# Recognition of a bacterial YciI family protein by a nanobody

The target was a bacterial YciI family protein: MSRHFLLFYDAAPSYLERRAAHREEHLERAWAAHRRGELVLGGALAEPVDGAVLLFRADGPQVVEEFARKDPYVINGLVTRWRVREWTTVVGETSATPVYPGRPASGDAKRH

The starting nanobody, numbered sequentially along its chain: EVQLVESGGGLVQAGGSLRLSCVASGINIEDNIMAWYRQPPGNERDWVATIVDDYTGYADSVKGRFTVSRDNAKNTLYLQMNSLEPEDTATYYCWDFTNNIWGQGTLVTVSS

A model of the two together, with the target as the first chain:
């Protein structure tokens, strides 16, 4: 059930200049997705600010794609491309398939 | 194979109107994120408008004057341009964001 997906946004050149007009609606949408247990973390990349990465927890990529399609940043041309990739997480308390050093393997843990 | 073919460009006097069309073949545009861009002579392509389902977004420079729409039965994207200004002179491109496919462009010249 708990699969991780990364949503990558590529920012338009005017992103920083124009995002203030859409940021409240974008954040409302993002925090609503977070409260539903879908969006785990999201943020802009730095130096340069040319994109963003959002981490989702979902059963498939459709919920991530729908978030992106209806995002005010996409609708208003602040994002020039988005991609969705599944991320096989193995480290961290919230990882989907945790693997620990120095333990005798349980079956699936060996493979990572 | 996917193609986008723009038409409807031409010479128009300032204050006039034009309607651009973008006919798609090889894809159904109904579910796609579709956009118009324009490239003024000697400049980079600038975002103009986006349509996703029933949602639309517009650049500040065209808001209130331009309307993006589509006719799903004809698989065609439209840009209605009213109150044209000389600064609107550009080659206008149709873009399928979902498939990352551009049309060939149609030239719009607005004379004073």
């Amino acid at each position: 059930m708990s699969r991780h997906f990364l949503l990558f946004y590529d920012a338009a050149p005017s992103y920083l200049e124009r995002r203030a007009a859409h940021r409240e609606e974008h954040l409302e949408r993002a925090w609503a997705a977070h409260r539903r247990g879908e969006l785990v973390l999201g943020g802009a990349l730095a130096e340069p600010v040319d994109g963003a990465v959002l981490l989702f927890r979902a059963d498939g990529p459709q919920v991530v794609e729908e978030f992106a399609r209806k995002d005010p940043y996409v609708i208003n041309g602040l994002v020039t491309r988005w991609r969705v990739r599944e991320w096989t997480t193995v480290v961290g308390e919230t990882s989907a398939t945790p693997v620990y050093p120095g333990r005798p393997a349980s079956g699936d843990a060996k493979r990572h | 194979e996917v193609q986008l073919v723009e038409s409807g460009g031409g010479l128009v006097q300032a204050g006039g109107s034009l309607r651009l069309s973008c006919v798609a073949s090889g894809i159904n545009i109904e579910d796609n994120i579709m956009a118009w861009y324009r490239q003024p002579p000697g400049n980079e392509r600038d975002w103009v408008a986006t349509i996703v389902d029933d949602y639309t977004g517009y650049a500040d420079s065209v808001k209130g004057r331009f309307t993006v729409s589509r006719d799903n039965a004809k698989n065609t994207l439209y840009l209605q341009m009213n109150s044209l200004e000389p600064e609107d002179t550009a080659t206008y491109y149709c873009w399928d964001f979902t498939n990352n496919i551009w049309g060939q462009g149609t030239l719009v010249t607005v004379s004073s």

All complexes described here were modeled, and every binding outcome is a prediction drawn from them rather than a measurement.

## CDR3 and the target's strand

Trial 1 tested Phe97Leu in the binder's CDR3. Phe97 lay against the target's Val79 and the strand residues Thr80, Arg81 and Trp82. The replacement was predicted to weaken binding greatly. The variant had no reliable placement on the target, perhaps because the shorter, forked leucine could not cover the same surface.

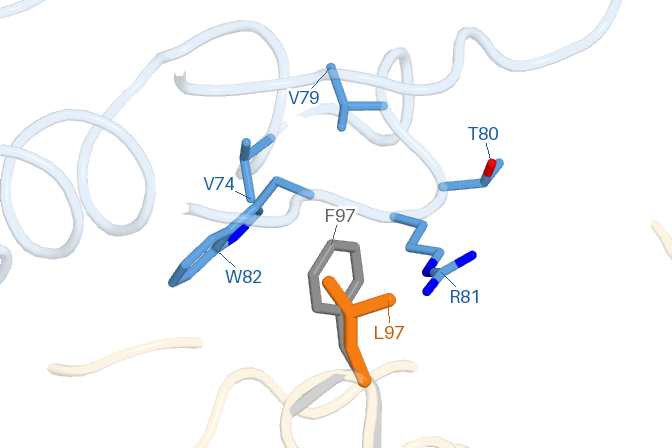
Phe97Leu overlaid on the earlier design's pose near target Val74 and Val79 to Trp82, with the old side chain gray, the new one orange and target residues blue. Here and below, any dashes link polar atoms that lie close in one sampled model; the discussion ignores those that don't recur across predictions.

Trial 2, Phe97Tyr, added a hydroxyl to the ring that rested on target Val79 to Trp82. The computed verdict was a severely impaired binder. No dependable complex emerged, suggesting that the site lacked either room or a polar partner for the hydroxyl.

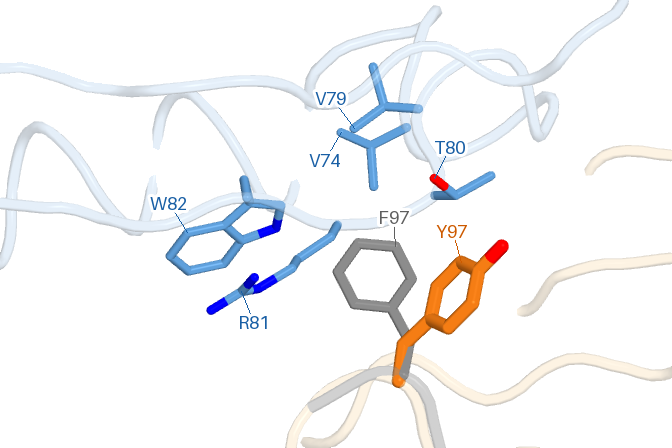
Phe97Tyr overlaid on the earlier pose, beside target Val74 and Val79 to Trp82.

Trial 3 exchanged the same strand-facing ring for a small hydrophobic side chain, Phe97Val. The predictions pointed to a large loss in affinity. The binding mode became uncertain, probably because valine was too short to reach the surface the ring had covered.

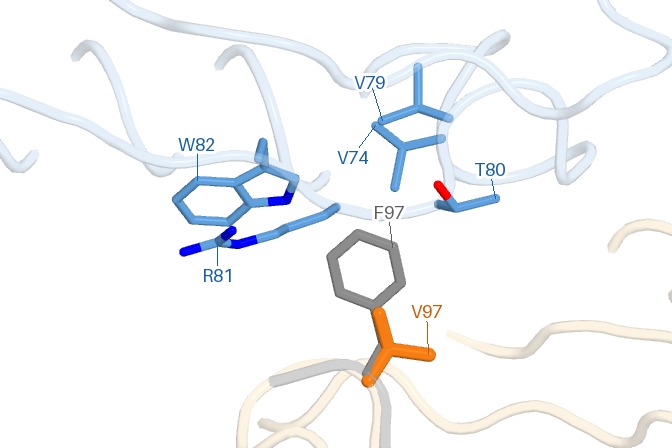
Phe97Val superimposed on the earlier pose, with target Val74 and Val79 to Trp82.

Trial 4 made Thr98Asp at the neighboring binder position, which had no consistent contact with the target. Relative to the starting design, the predicted interaction was much stronger, and this variant became the best design so far. Asp98 formed no lasting contact either, and the binder's Ile33 loosened from target Arg69, so the contacts did not explain the gain. An effect on loop shape, or a distant attraction to the target's basic residues, was possible.

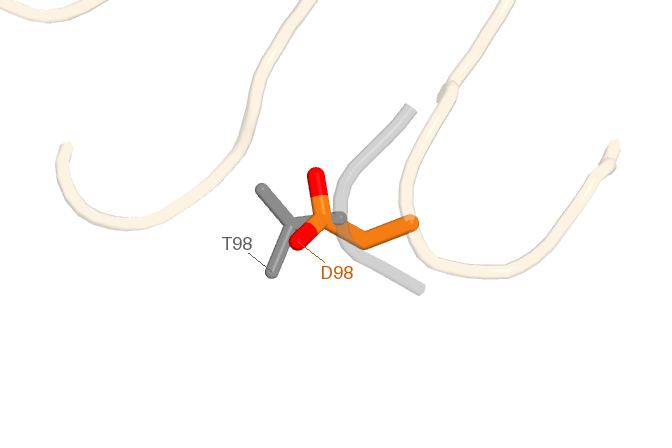
Thr98Asp, with no target residue close enough to be drawn.

## CDR2 and the helical surface

Trial 5 combined Asp53Ser/Tyr55Phe in CDR2. Asp53 formed a salt bridge with target Arg69, while Tyr55 leaned on target Lys70 and Ile75. Placed in the best design so far, the pair shifted predicted binding sharply for the worse. The variant could not be positioned with confidence. Removal of the charge opposite Arg69 was a plausible cause, although the two replacements were not separated.

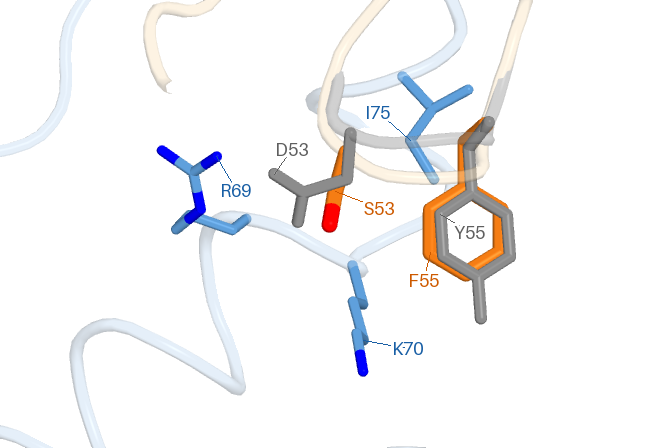
Asp53Ser/Tyr55Phe overlaid on the earlier pose, near target Arg69, Lys70 and Ile75.

Trial 6, Tyr55Met, changed only the side chain lying on target Lys70 and Ile75. For this variant the modeled interface bound better, and it became the best design so far. Met55 kept the same partners, and its flexible, nonpolar chain may have fitted more closely against the isoleucine and the hydrocarbon part of the lysine. Tyrosine's hydroxyl appeared dispensable, which cast further suspicion on Asp53Ser in the preceding trial.

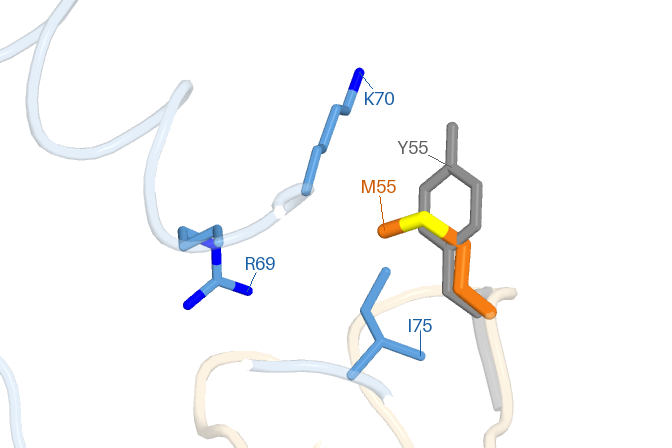
Tyr55Met beside target Arg69, Lys70 and Ile75.

## Contacts on the helix and the strand

Trial 7 joined Thr56Ile/Asn100Gln. Thr56 in CDR2 only grazed target Ile75, and Asn100 in CDR3 had no regular partner. The pair was predicted to strengthen binding, and both replacements were carried forward. Ile56 remained marginal, but Gln100 hydrogen-bonded to the backbone of target Thr80 and lay against Arg81. Elsewhere, the binder's Val52 gained contact with Ile75, and its Asp31 lost a backbone hydrogen bond to Arg69. Glutamine's extra methylene probably brought its amide within reach of the strand, though neither replacement could be credited alone.

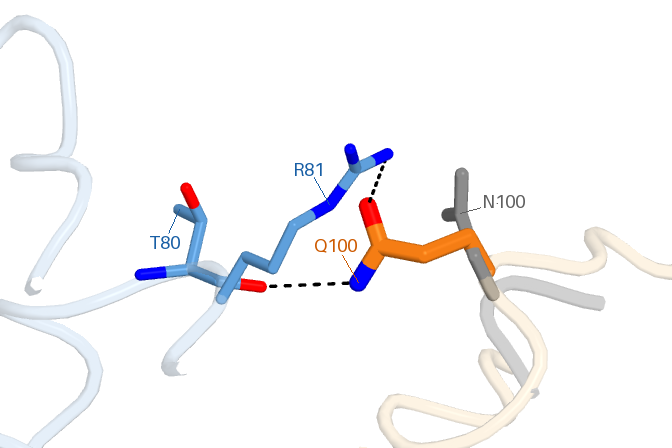
Asn100Gln with target Thr80 and Arg81.

Trial 8 introduced Phe97Thr where the binder's ring covered target Val79 to Trp82. The model's verdict was a greatly impaired binder. It found no settled arrangement for the complex, consistent with threonine being as short as valine and more polar.

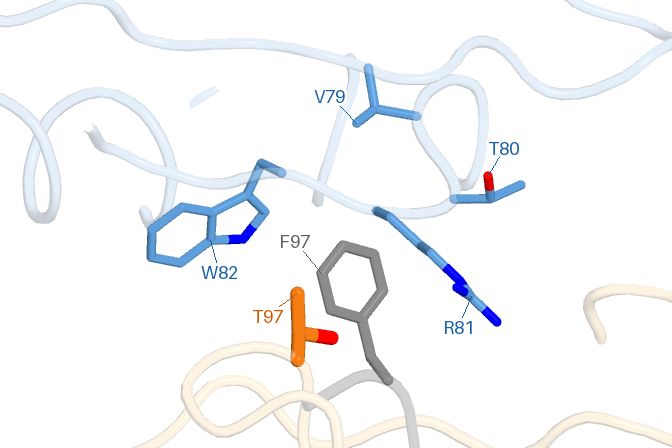
Phe97Thr with target Val79, Thr80, Arg81 and Trp82.

Trial 9, Ile56Met, altered the binder residue that brushed target Ile75. The computed reading was no real difference in affinity, and Ile56 was retained. Met56 touched Ile75 just as lightly, while the backbone hydrogen bond between binder Asp31 and target Arg69 returned. A position so peripheral apparently accepted either hydrophobic shape.

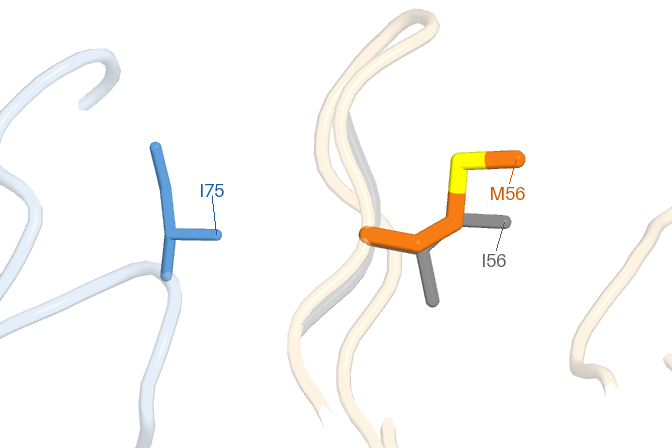
Ile56Met near target Ile75.

Trial 10 put Phe97Met at the contact with target Val79 to Trp82. Compared with the best design so far, the predicted interaction was neither stronger nor weaker, so Phe97 stayed. Met97 kept Thr80 and Arg81, gave up Val79 and Trp82, and reached Val74, while the binder's Ile33 settled against Trp82. A long, pliable, nonpolar chain could seemingly stand in for the ring. Leucine and valine had been tried in the starting design, however, so the contrast with them might also have reflected the intervening replacements.

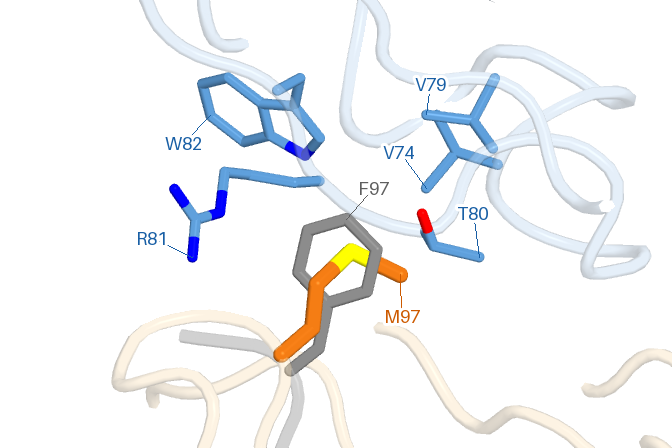
Phe97Met among target Val74 and Val79 to Trp82.

Trial 11 paired Phe97Trp/Gln100Gly. Phe97 covered target Val79 to Trp82, and Gln100 engaged the Thr80 backbone and Arg81. Together the replacements moved predicted binding far in the unfavorable direction, and no trustworthy pose remained. The larger indole may have crowded the site, and glycine could not supply the side-chain hydrogen bond. Either might have been responsible.

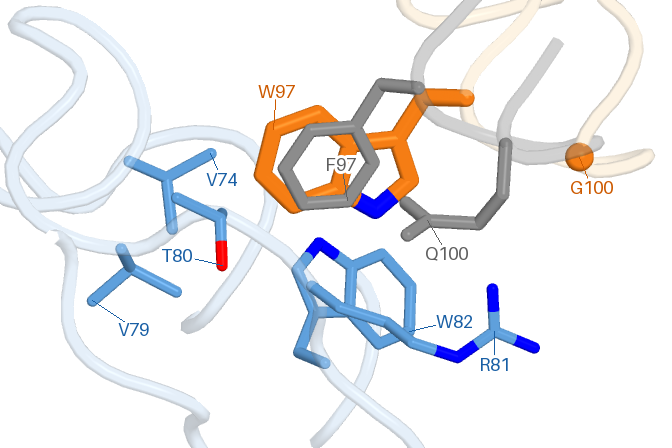
Phe97Trp/Gln100Gly with target Val74 and Val79 to Trp82.

## The edge of CDR2 and the flanking loops

Trial 12 tested Tyr58Gln at a CDR2 residue that only skimmed target Asn76. The variant was predicted to bind no differently and was not adopted. Gln58 kept the faint contact, while the binder's Val52 slipped from Ile75. The aromatic ring at this edge probably contributed little.

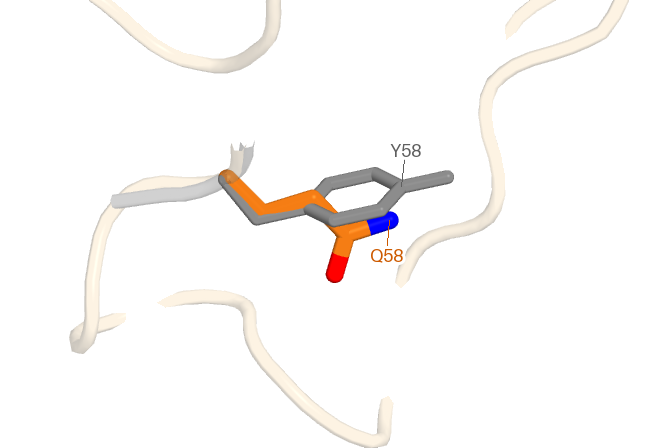
Tyr58Gln, with no target residue near enough to appear.

Trial 13 made Gly57Gln/Tyr58Asn. The binder's Gly57 lay at the fringe of target Ile75 and Asn76, and Tyr58 at the fringe of Asn76. The pair was predicted to weaken binding substantially, and the model could not place the variant reliably. Because position 58 had tolerated an amide, suspicion fell on the loss of glycine, which permits close approach and unusual backbone angles. Asparagine at 58 was not tested alone, however.

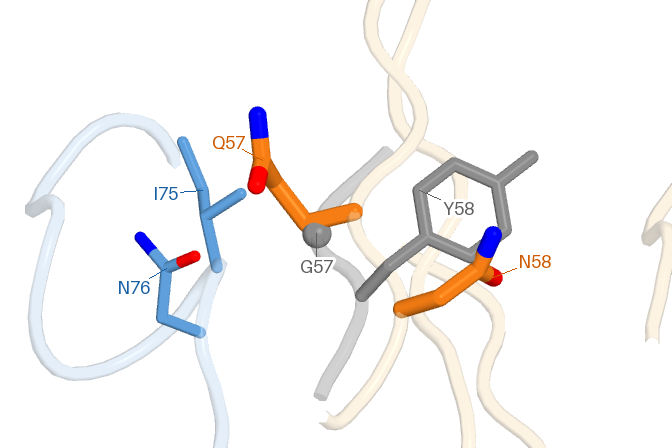
Gly57Gln/Tyr58Asn near target Ile75 and Asn76.

Trial 14 combined Val52Gln/Gln100Glu. Val52 sat against target Arg69 and Ile75, while Gln100 bonded to the Thr80 backbone and touched Arg81. The predicted result was a much poorer binder, without a well-defined complex. Gln52 brought a polar group to a hydrophobic contact, and glutamate, despite the nearby arginine, lacked an amide to donate a hydrogen bond. Their separate costs were unknown.

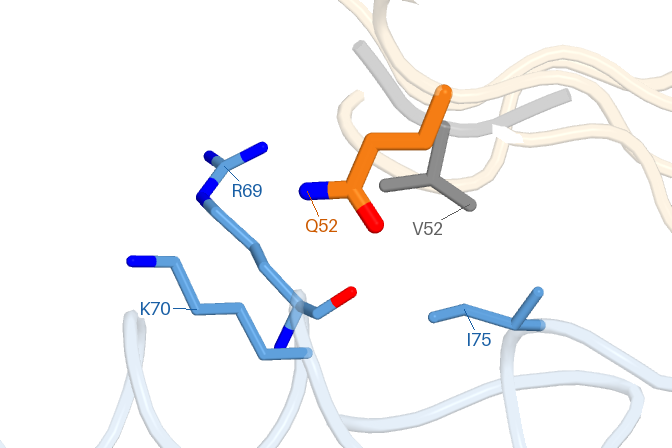
Val52Gln beside target Arg69, Lys70 and Ile75.

Trial 15, Gln100Pro, changed only the binder residue that met the Thr80 backbone and Arg81 of the target. The modeling indicated a large loss in affinity. Pro100 still touched Arg81 but made no hydrogen bond. The binder's Trp95 bonded to the Thr80 backbone instead, Ile33 gained contact with Trp82, and Val52 left Ile75. This rearrangement apparently did not compensate for the missing amide, although proline's rigidity may also have distorted CDR3.

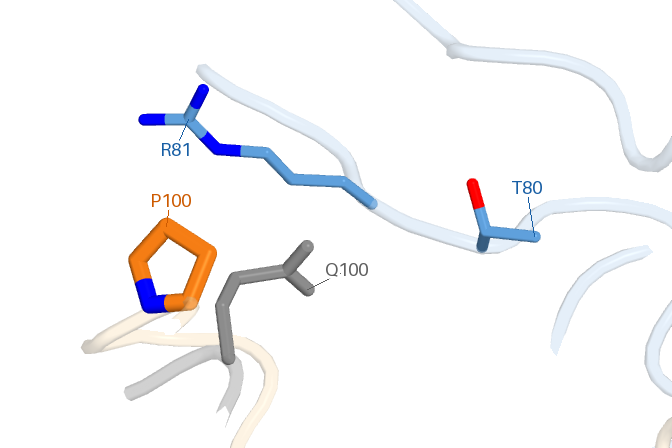
Gln100Pro with target Thr80 and Arg81.

Trial 16 placed Phe97Lys at the ring's contact with target Val79 to Trp82. Against the best design so far, the computed interaction was far weaker, and the binder's position became uncertain. Lysine resembles methionine in reach and flexibility, so its positive charge, close to target Arg81, was the likely liability.

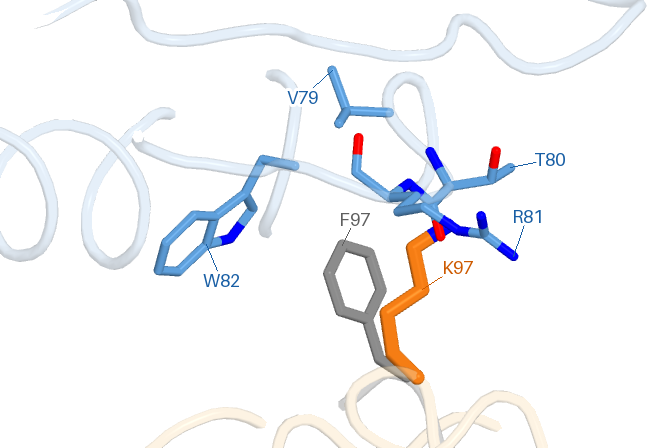
Phe97Lys overlaid on the earlier pose, with target Val79 to Trp82.

Trial 17 joined Ile33Arg/Phe97Tyr. Ile33 in CDR1 made glancing contact with target Arg69, Val74 and Trp82, and Phe97 rested on Val79 to Trp82. The pair shifted predicted binding strongly downward and yielded no credible placement. Tyr97 alone had been enough for such a loss in the starting design, so little could be concluded about Arg33, although it might have repelled Arg69.

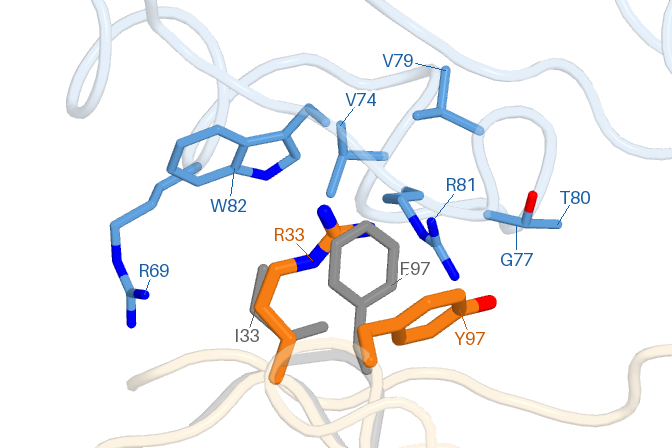
Ile33Arg/Phe97Tyr superimposed on the earlier pose, with target Arg69, Val74, Gly77 and Val79 to Trp82.

Trial 18 tested Ile56Pro/Gly57Ser in CDR2, where Ile56 grazed target Ile75 and Gly57 bordered Ile75 and Asn76. The variant was predicted to bind much worse, and its binding mode was unresolved. Both replacements restrict the backbone and may have reshaped the loop. The result again fitted a preference for Gly57 without isolating it.

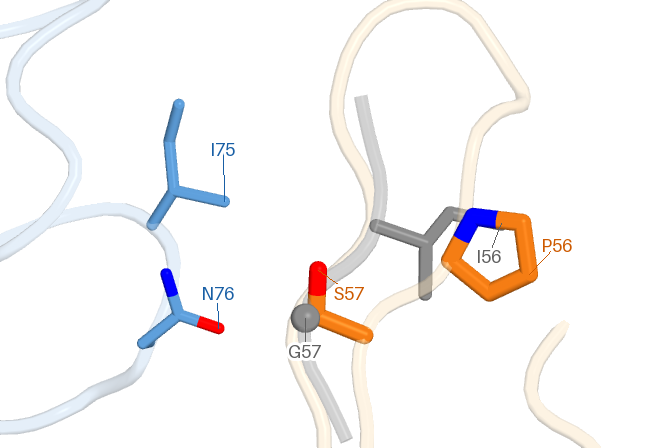
Ile56Pro/Gly57Ser near target Ile75 and Asn76.

## The interface as a whole

The best design overall came from trial 7 and carried Tyr55Met/Thr56Ile/Thr98Asp/Asn100Gln. It was predicted to bind far better than the starting nanobody, with a confidently modeled interface.

Its sequence was: EVQLVESGGGLVQAGGSLRLSCVASGINIEDNIMAWYRQPPGNERDWVATIVDDMIGYADSVKGRFTVSRDNAKNTLYLQMNSLEPEDTATYYCWDFDNQIWGQGTLVTVSS

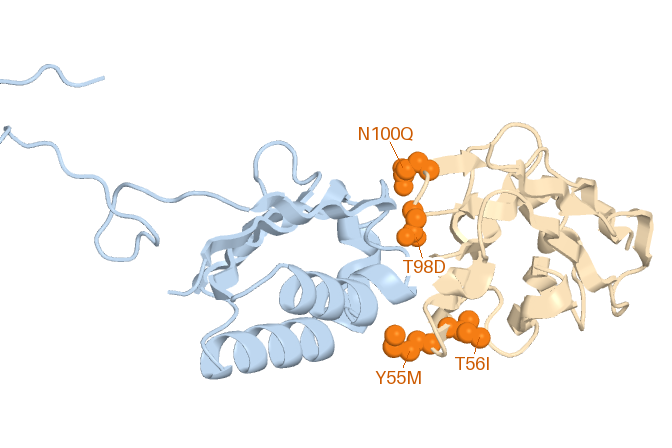
The final complex, with the target pale blue, the binder pale orange and side chains that differ from the start shown as orange spheres.

Along the target's strand, the predictions favored a nonpolar side chain with good reach at binder position 97, either phenylalanine or methionine, and glutamine at 100 to meet the Thr80 backbone. They strongly favored aspartate at 98, although it made no regular contact.

On the helical surface, they favored methionine over tyrosine at binder position 55, against target Lys70 and Ile75. The binder's Val52 against Arg69 and Ile75, and its Asp53 paired with Arg69, also appeared worth keeping, though each was changed only alongside another residue. Binder Trp47, against target Arg18, Asn76 and Gly77, and Thr50, against Ile75, completed the interface but were never varied. Position 56 accepted isoleucine or methionine, and position 58 tyrosine or glutamine.

The predictions argued against branched aliphatic, hydroxyl-bearing or positively charged side chains at binder position 97, and against proline at 100. More tentatively, they discouraged removing the charge at 53, making 52 polar or giving Gly57 a side chain.